Q: The target is the DNA-binding domain of a bacterial methylated-DNA-[protein]-cysteine S-methyltransferase, or a protein containing it. Target sequence: MSNISFLEKLQTAPQATFHKLDVVKSKRMAGAQTLYIPSVSDVAETIRKIPKGETKTIEQLRDDLAKIGKADTACPAKTIKYWKWMASLNESPVKYPEYDIPWWRVLKSGKPSRHMPGGIENQLKILKAEGVDIKL
The binder is an 89-residue minibinder. Starting binder: MEEEIEERVEEIMERFAEAGIYAILDGDDPVEGSLEFYASSSGRRKVFRISILFDDDGKAYFYVTGPPGFRRDLDEDDFEELLEFLRSQ

Predicted structure:
Amino acid sequence: MSNISFLEKLQTAPQATFHKLDVVKSKRMAGAQTLYIPSVSDVAETIRKIPKGETKTIEQLRDDLAKIGKADTACPAKTIKYWKWMASLNESPVKYPEYDIPWWRVLKSGKPSRHMPGGIENQLKILKAEGVDIKL
Amino acid sequence: MEEEIEERVEEIMERFAEAGIYAILDGDDPVEGSLEFYASSSGRRKVFRISILFDDDGKAYFYVTGPPGFRRDLDEDDFEELLEFLRSQ
């Protein structure tokens, strides 16, 4: 996938939305009654606020996004998707400030992801340089 | 598109079965990723709910819950790790 494809997807992504969940959808969201579907900007800002030397899981980002949207929960799919798209875009030689976020500070289940740029080794290396030593 | 998603769900269920994970499909509309199923490894008493969500590109996302406070937000890239996790439970 080319870097221009990721940029286009980020630039054309929909605005944030708020939803009341019916009984079926609430059950899927662990009993949440309201759902925030974040914008790219919401996800980018939330990740940008993670300080050097700290990490957050995808689940913790969703909690932060839910607070932003004043909802019980936030969409896991958009959270993961926008994080991965911005990470992929940030490996290009051309940087875009609105999408230039510290993607390596985000963990899945407390672990680096092999599907992020440069794989597990790269994410571990960057984190270690920031003082974060993740035990696998 | 609905037929393609149904085939994807069937493949996922087959993968659970091949891994020895007993799953029950609690069917909803598969187009919106409304499917929910329960997985339990080797007849042990931990039960996990796995909601499958498909985005407009057909990519699958998994929202996994179970014991109180347990949450995992995964996508199809994490599927093998999800299988291993469930088998270890």
């Amino acid at each position: 996938m080319s870097n221009i494809s990721f940029l286009e997807k980020l630039q054309t992504a929909p605005q944030a939305t708020f939803h009341k969940l019916d009984v079926v959808k609430s059950k899927r969201m662990a009993g949440a009654q309201t759902l925030y579907i974040p914008s790219v900007s919401d996800v980018a800002e939330t990740i940008r606020k993670i300080p050097k030397g700290e990490t957050k899981t995808i689940e913790q980002l969703r909690d932060d996004l839910a607070k932003i949207g004043k909802a019980d929960t936030a969409c896991p799919a958009k959270t993961i998707k926008y994080w991965k798209w911005m990470a992929s875009l940030n490996e290009s030689p051309v940087k875009y400030p609105e999408y230039d976020i510290p993607w390596w500070r985000v963990l899945k289940s407390g672990k680096p992801s092999r599907h992020m740029p440069g794989g597990i080794e790269n994410q571990l290396k960057i984190l270690k340089a920031e003082g974060v030593d993740i035990k696998l | 598109m609905e037929e393609e998603i149904e085939e994807r769900v069937e493949e996922i269920m087959e993968r659970f079965a091949e891994a020895g994970i007993y799953a029950i499909l609690d069917g909803d509309d598969p187009v919106e990723g409304s499917l929910e199923f329960y997985a339990s490894s080797s007849g042990r008493r931990k039960v996990f709910r796995i909601s499958i969500l498909f985005d407009d590109d057909g990519k699958a996302y998994f929202y996994v819950t179970g014991p109180p406070g347990f949450r995992r937000d995964l996508d199809e890239d994490d599927f093998e790790e999800l299988l291993e996790f469930l088998r270890s439970q």
What does the binding site look like?

A: It is mostly helical and rich in positive charge: K25, K27, R28, K78, K81 and K84 on helices, K108 and R114 on loops. Among them lie two acids, E59 and D63, and a less polar patch of M29, A30, P76, A77 and I80. The starting binder meets the lysines with aspartates (D26, D55, D56, D75, D77, D78), the patch with Y61 and Y63, and the target's acids with R71. Everything here, poses and verdicts alike, comes from structure prediction; nothing has been measured. Each trial is compared with the reference, the best design so far. The changed residues are always the binder's, and the residues they touch are the target's.

Q: What happens to binding of the target when the binder carries D29G/S34Q/E81D? Loop residue D29 has no steady contact, S34 on strand 2 touches R28 only lightly, and helix residue E81 forms a salt bridge with R114.

A: Binding is predicted to improve, and this triple change becomes the reference. Q34 now lies against R28, and its backbone hydrogen-bonds to it. G29 grazes R28, and D81 keeps the salt bridge. The longer side chain at 34 probably covers R28 better, but the three changes are not separated.

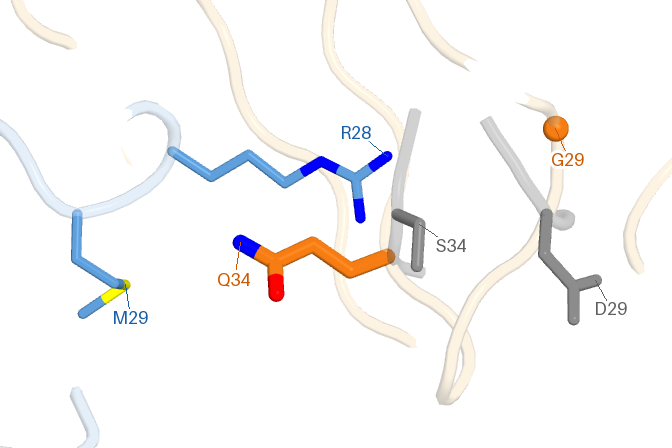
Close-up of S34Q and D29G near target residues R28 and M29, with the old side chains gray, the new ones orange and the target blue. Here and below, any dashes link polar atoms that lie close in one sampled model; the description keeps to bonds found in a majority of the models.

Q: Would E32D/Y61I make the binder better? E32, in a loop, pairs with K25. Y61, on strand 4, lies across A77, I80 and K81.

A: Probably not; it looks worse, so the reference stays. D32 still pairs with K25, while I61 touches P76 and A77 but loses I80 and K81. A likely reason is that isoleucine is smaller than tyrosine and covers less of this surface.

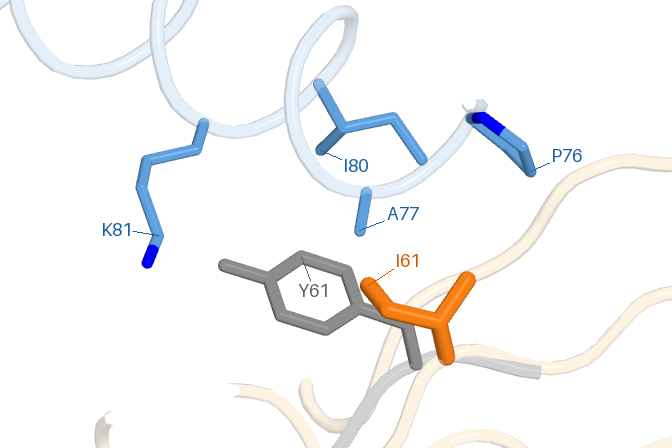
Close-up of Y61I with target residues P76, A77, I80 and K81.

Q: Classify the effect of D26G/R49E/R71Y on interface affinity: enhancing, neutral, or detrimental? D26 has no steady contact in this reference, R49 on strand 3 sits near the like-charged K27, and loop residue R71 contacts E59 and pairs with D63, though it is also close to R62.

A: Detrimental, by prediction; the reference is kept. E49 gains a salt bridge with R28, but Y71 keeps only its contact with E59, and the whole pose shifts. Losing the positive charge that paired with D63 may contribute, though three changes are mixed here.

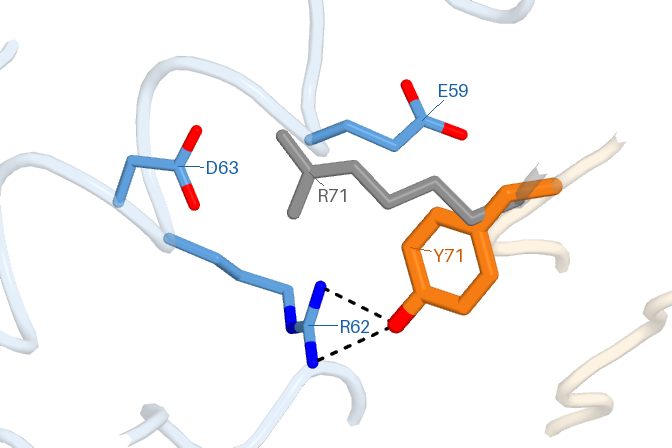
Close-up of R71Y with target residues E59, R62 and D63.

Q: What happens to binding when the binder carries R71F alone, giving up the same contacts with E59 and D63?

A: Binding is expected to deteriorate, and the reference stands. F71 makes only slight contact with A30 and E59. With a single change the inference is firmer: an uncharged ring cannot replace arginine's salt bridge with D63.

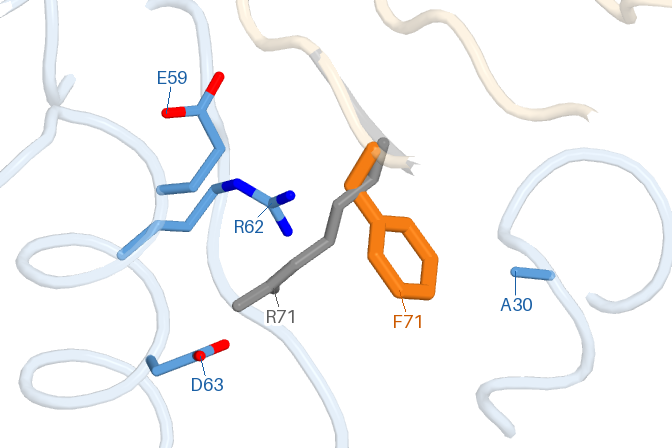
Close-up of R71F with target residues A30, E59, R62 and D63.

Q: Would E36V/D57P/D73N make the binder better? E36, on strand 2, lies against R28. D57, in a loop, pairs with K81. D73, on strand 5, pairs with R62, touches I58, E59 and P76, and hydrogen-bonds to E59 through its backbone.

A: Probably not; it looks far worse, and the reference is unchanged. The model no longer places the binder with confidence, so there are no new contacts to read. All three changes remove a negative charge from a positively charged site, which may be the cause, but no one of them can be singled out.

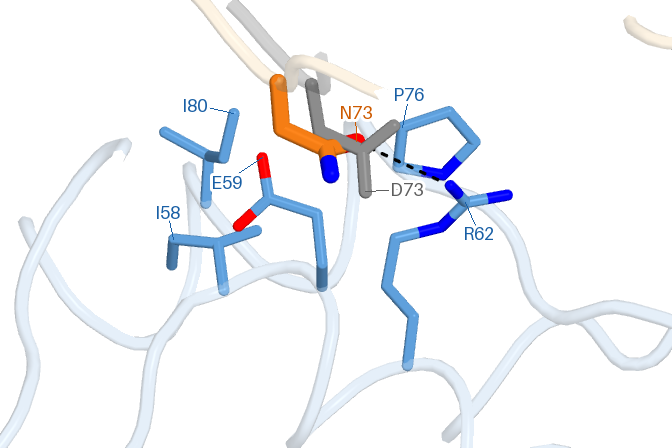
Close-up of D73N with target residues I58, E59, R62, P76 and I80.

Q: Classify the effect of D75M: enhancing, neutral, or detrimental? D75, on strand 5, touches I80 and pairs with both K84 and K108.

A: Detrimental, and by a large predicted margin; the reference stays. The binder loses its confident placement. Methionine has no charge to offer two lysines, which probably explains much of the loss.

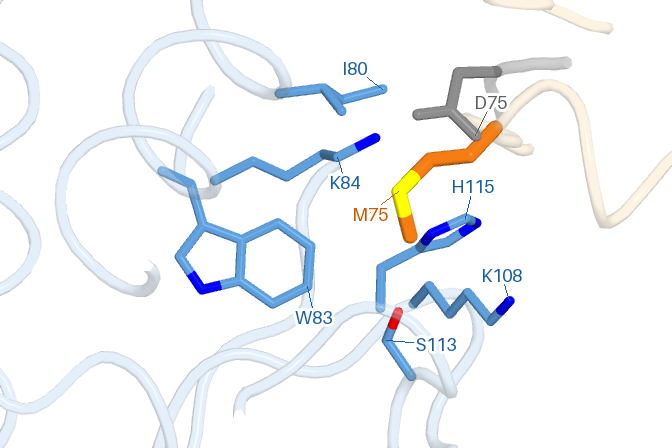
Close-up of D75M with target residues I80, W83, K84, K108, S113 and H115.

Q: What happens to binding with D55W/Y61D/R71A? D55, on strand 3, pairs with K81. Y61 covers A77, I80 and K81, and R71 pairs with D63.

A: Binding is predicted to deteriorate badly, so the reference holds. Again no reliable pose remains. The set removes one charge pair at 55, another at 71 and an aromatic surface at 61; the loss probably reflects some mix of these.

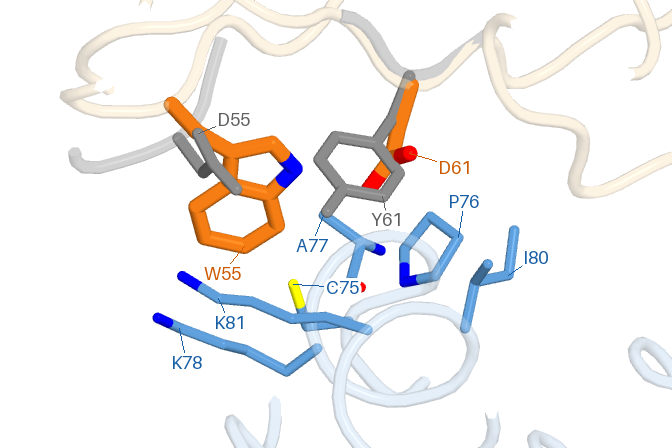
Close-up of Y61D and D55W, laid onto the earlier design's pose, with target residues C75, P76, A77, K78, I80 and K81.

Q: Would L74Y make the binder better? L74, on strand 5, only brushes I80 and S109.

A: Probably not; it looks worse, and the reference is retained. Y74 has the same light contacts, but elsewhere the binder's Q34 loses its backbone hydrogen bond to R28 and Y61 loses K81. The bulkier side chain may disturb its surroundings, though the contacts at 74 do not show how.

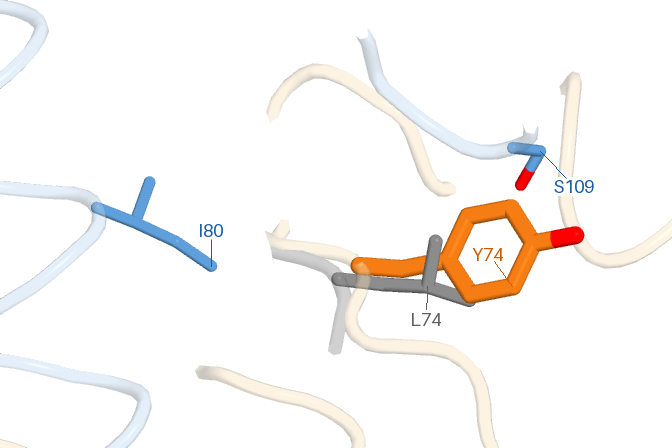
Close-up of L74Y with target residues I80 and S109.

Q: Classify the effect of S51T: enhancing, neutral, or detrimental? The side chain of S51, on strand 3, hydrogen-bonds to the backbone of R28.

A: Enhancing, by prediction, and S51T joins the reference. T51 makes the same hydrogen bond. Threonine keeps the hydroxyl and adds a methyl group, but the listed contacts do not explain the gain.

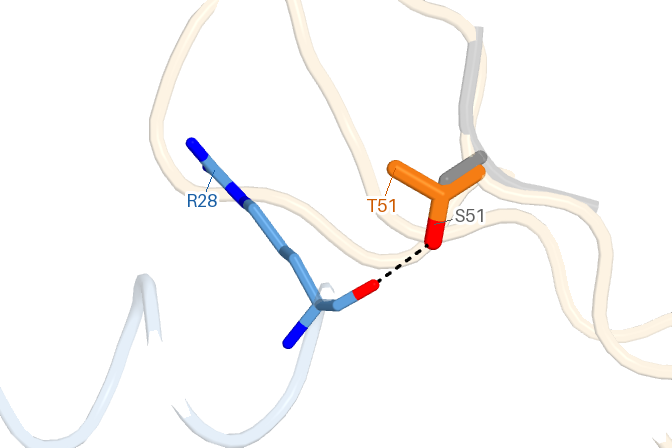
Close-up of S51T with target residue R28.

Q: What happens to binding with Y61Q/R72H/D81G? Y61 now lies against A77 and I80, R72 on strand 5 touches and hydrogen-bonds to S109, and D81 pairs with R114.

A: Binding is predicted to fall sharply, and the reference stays. The binder is not confidently placed. Glutamine lacks tyrosine's aromatic ring and glycine cannot pair with R114, so both may matter, but the trial cannot divide the blame.

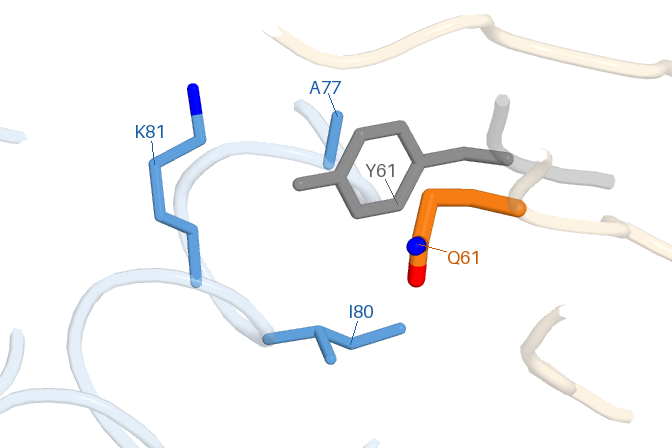
Close-up of Y61Q with target residues A77, I80 and K81.

Q: Would Y63E/D78E make the binder better? Y63, on strand 4, covers M29, A30 and P76. D78, on helix 2, pairs with K108.

A: Probably not; it looks far worse, leaving the reference as it was. The confident pose is gone. D78E preserves the charge, so the likelier problem is a charged glutamate facing the less polar patch, though the two changes are not tested apart.

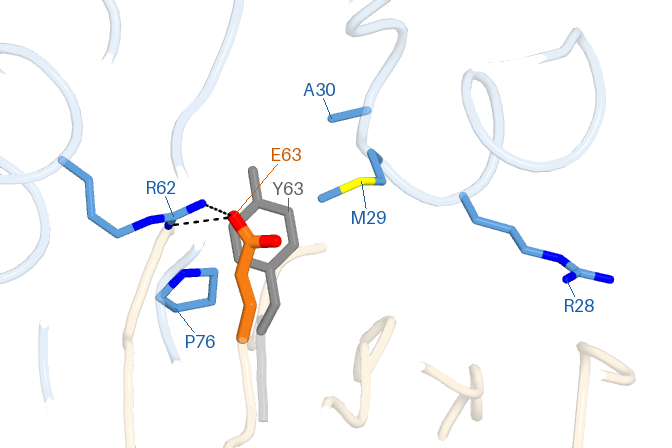
Close-up of Y63E with target residues R28, M29, A30, R62 and P76.

Q: Classify the effect of E32I/Y61S: enhancing, neutral, or detrimental? In this reference E32 pairs with R28, and Y61 rests on A77 and I80.

A: Detrimental, with a large predicted loss; the reference is kept. I32 has only a backbone hydrogen bond to R28, S61 reaches only A77, and the binder's Y63 loses P76. Giving up a charge and an aromatic side chain together probably weakens the interface, in unknown shares.

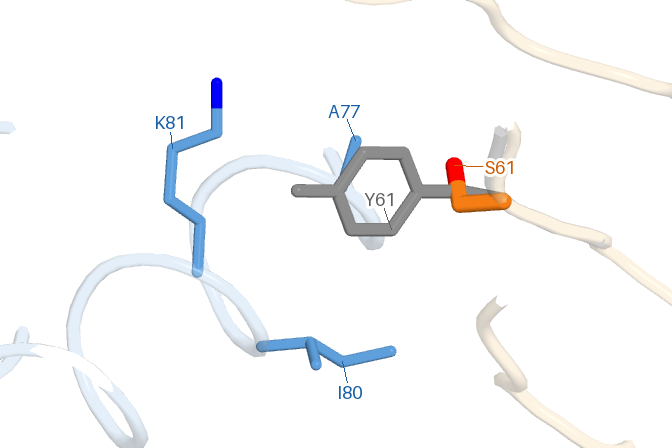
Close-up of Y61S with target residues A77, I80 and K81.

Q: What happens to binding with Q34M/E36S? Q34 lies against R28, while E36 has no steady contact in this reference.

A: Binding is predicted to improve, and the pair enters the reference. M34 reaches K25, R28 and M29 and has a backbone hydrogen bond to R28, while S36 now touches R28. The binder's D55 also gains contact with A77 and K78. Methionine's flexible, nonpolar chain probably suits M29 and the aliphatic parts of K25 and R28, but S36 may share the credit.

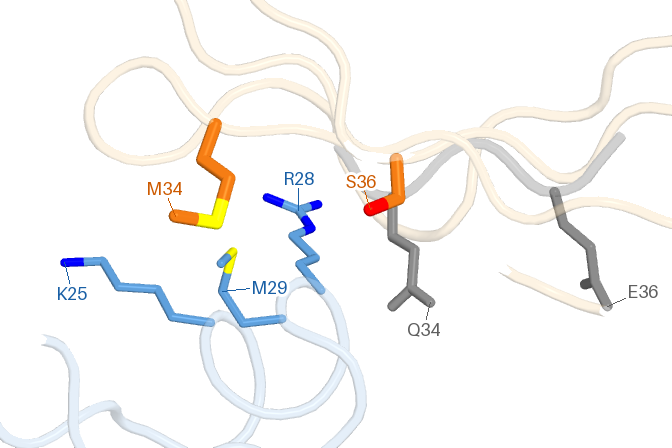
Close-up of Q34M and E36S, with the old binder laid onto the new pose, and target residues K25, R28 and M29.

Q: Would D77R make the binder better? D77, on helix 2, pairs with K84, touches H115 and hydrogen-bonds to it through its backbone.

A: Probably not; it looks worse, so the reference stays. R77 keeps both contacts with H115 but now sets a positive charge near K84. Replacing attraction with repulsion is the likely reason.

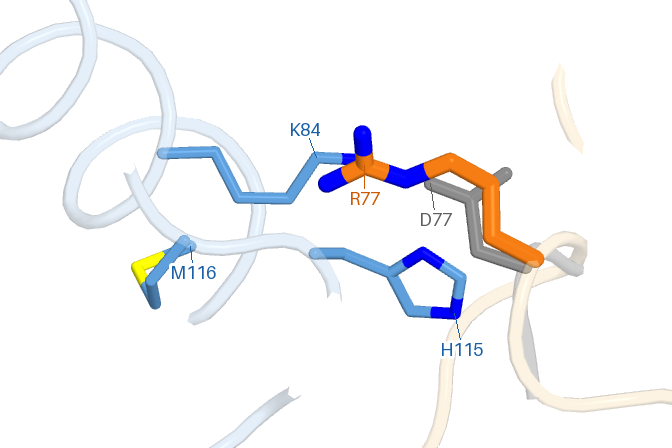
Close-up of D77R with target residues K84, H115 and M116.

Q: Classify the effect of L35T: enhancing, neutral, or detrimental? L35, on strand 2, touches R28 only slightly.

A: Neutral, by prediction, and not carried forward. T35 has the same slight contact, so this position probably contributes little.

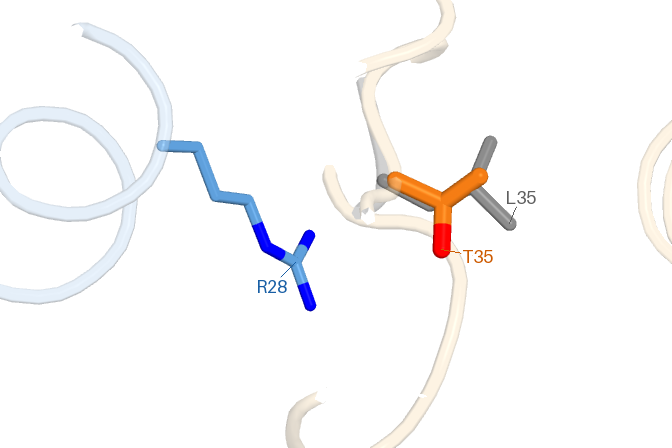
Close-up of L35T with target residue R28.

Q: What happens to binding with Y63I alone? Y63 covers M29, A30 and P76.

A: Binding probably stays about level, and the reference keeps its tyrosine. I63 still covers M29 and P76 but drops A30. Another nonpolar side chain seems to serve here, even without the ring.

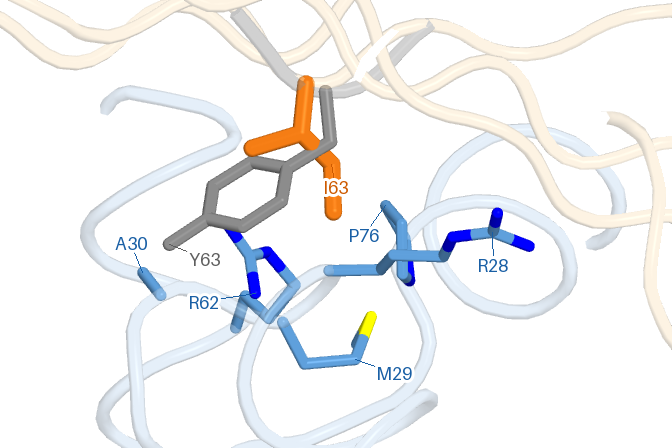
Close-up of Y63I with target residues R28, M29, A30, R62 and P76.

Q: Would R49M make the binder better? R49 lies along K27 despite their like charges.

A: Probably not; it looks unchanged, and the reference stays. M49 touches K27 and R28. Removing the repulsion might be expected to help, but the prediction shows no net gain, and the contacts do not say why.

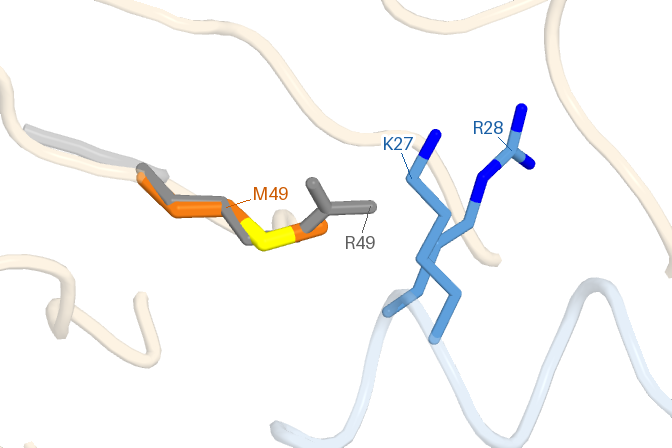
Close-up of R49M with target residues K27 and R28.

Q: Classify the effect of R49N/D75E: enhancing, neutral, or detrimental? R49 lies along K27, and D75 touches I80 and pairs with K84 and K108.

A: Detrimental, by prediction; the reference is unchanged. N49 has no steady contact, while E75 keeps both salt bridges and also touches K84. The lost contact at 49 may matter, but a poorer fit of the longer acid at 75 cannot be excluded.

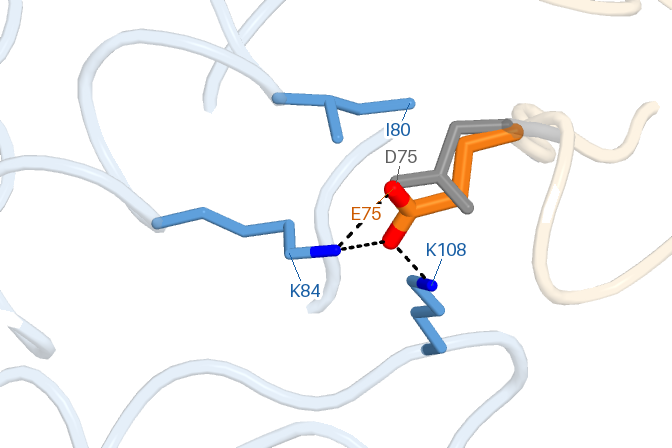
Close-up of D75E with target residues I80, K84 and K108.

Q: Which design is the overall best?

A: The reference after Q34M/E36S. It differs from the start by D29G, S34M, E36S, S51T and E81D, and is predicted to bind far better than the start, with a confident interface. Final binder: MEEEIEERVEEIMERFAEAGIYAILDGDGPVEGMLSFYASSSGRRKVFRITILFDDDGKAYFYVTGPPGFRRDLDEDDFEDLLEFLRSQ

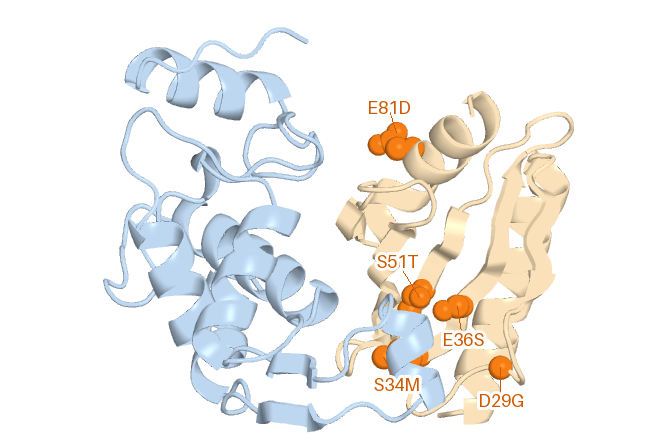
The whole final complex, with the target pale blue, the binder pale orange and the side chains that differ from the start as orange spheres.

Q: What does this target want from a binder?

A: The predictions favor acids facing its lysines and arginines. D75, between K84 and K108, is the clearest case: methionine there is very costly. D77 should stay negative near K84. D73 also looks important beside R62, though it was changed only in company. The target's own acids want the opposite, an arginine at 71 to pair with D63; phenylalanine alone is worse there.

The less polar patch wants broad side chains. Tyrosine at 61 beat isoleucine, aspartate, glutamine and serine, though each came with other changes. Position 63 accepts tyrosine or isoleucine, while glutamate failed alongside D78E. Around R28, the predictions favor methionine at 34, tested together with serine at 36, and threonine at 51.

Positions 35 and 49 tolerate some change, threonine at the first and methionine at the second. What to avoid is a positive charge facing K84, the loss of the acid at 75 or the arginine at 71, and small or charged replacements for the tyrosines.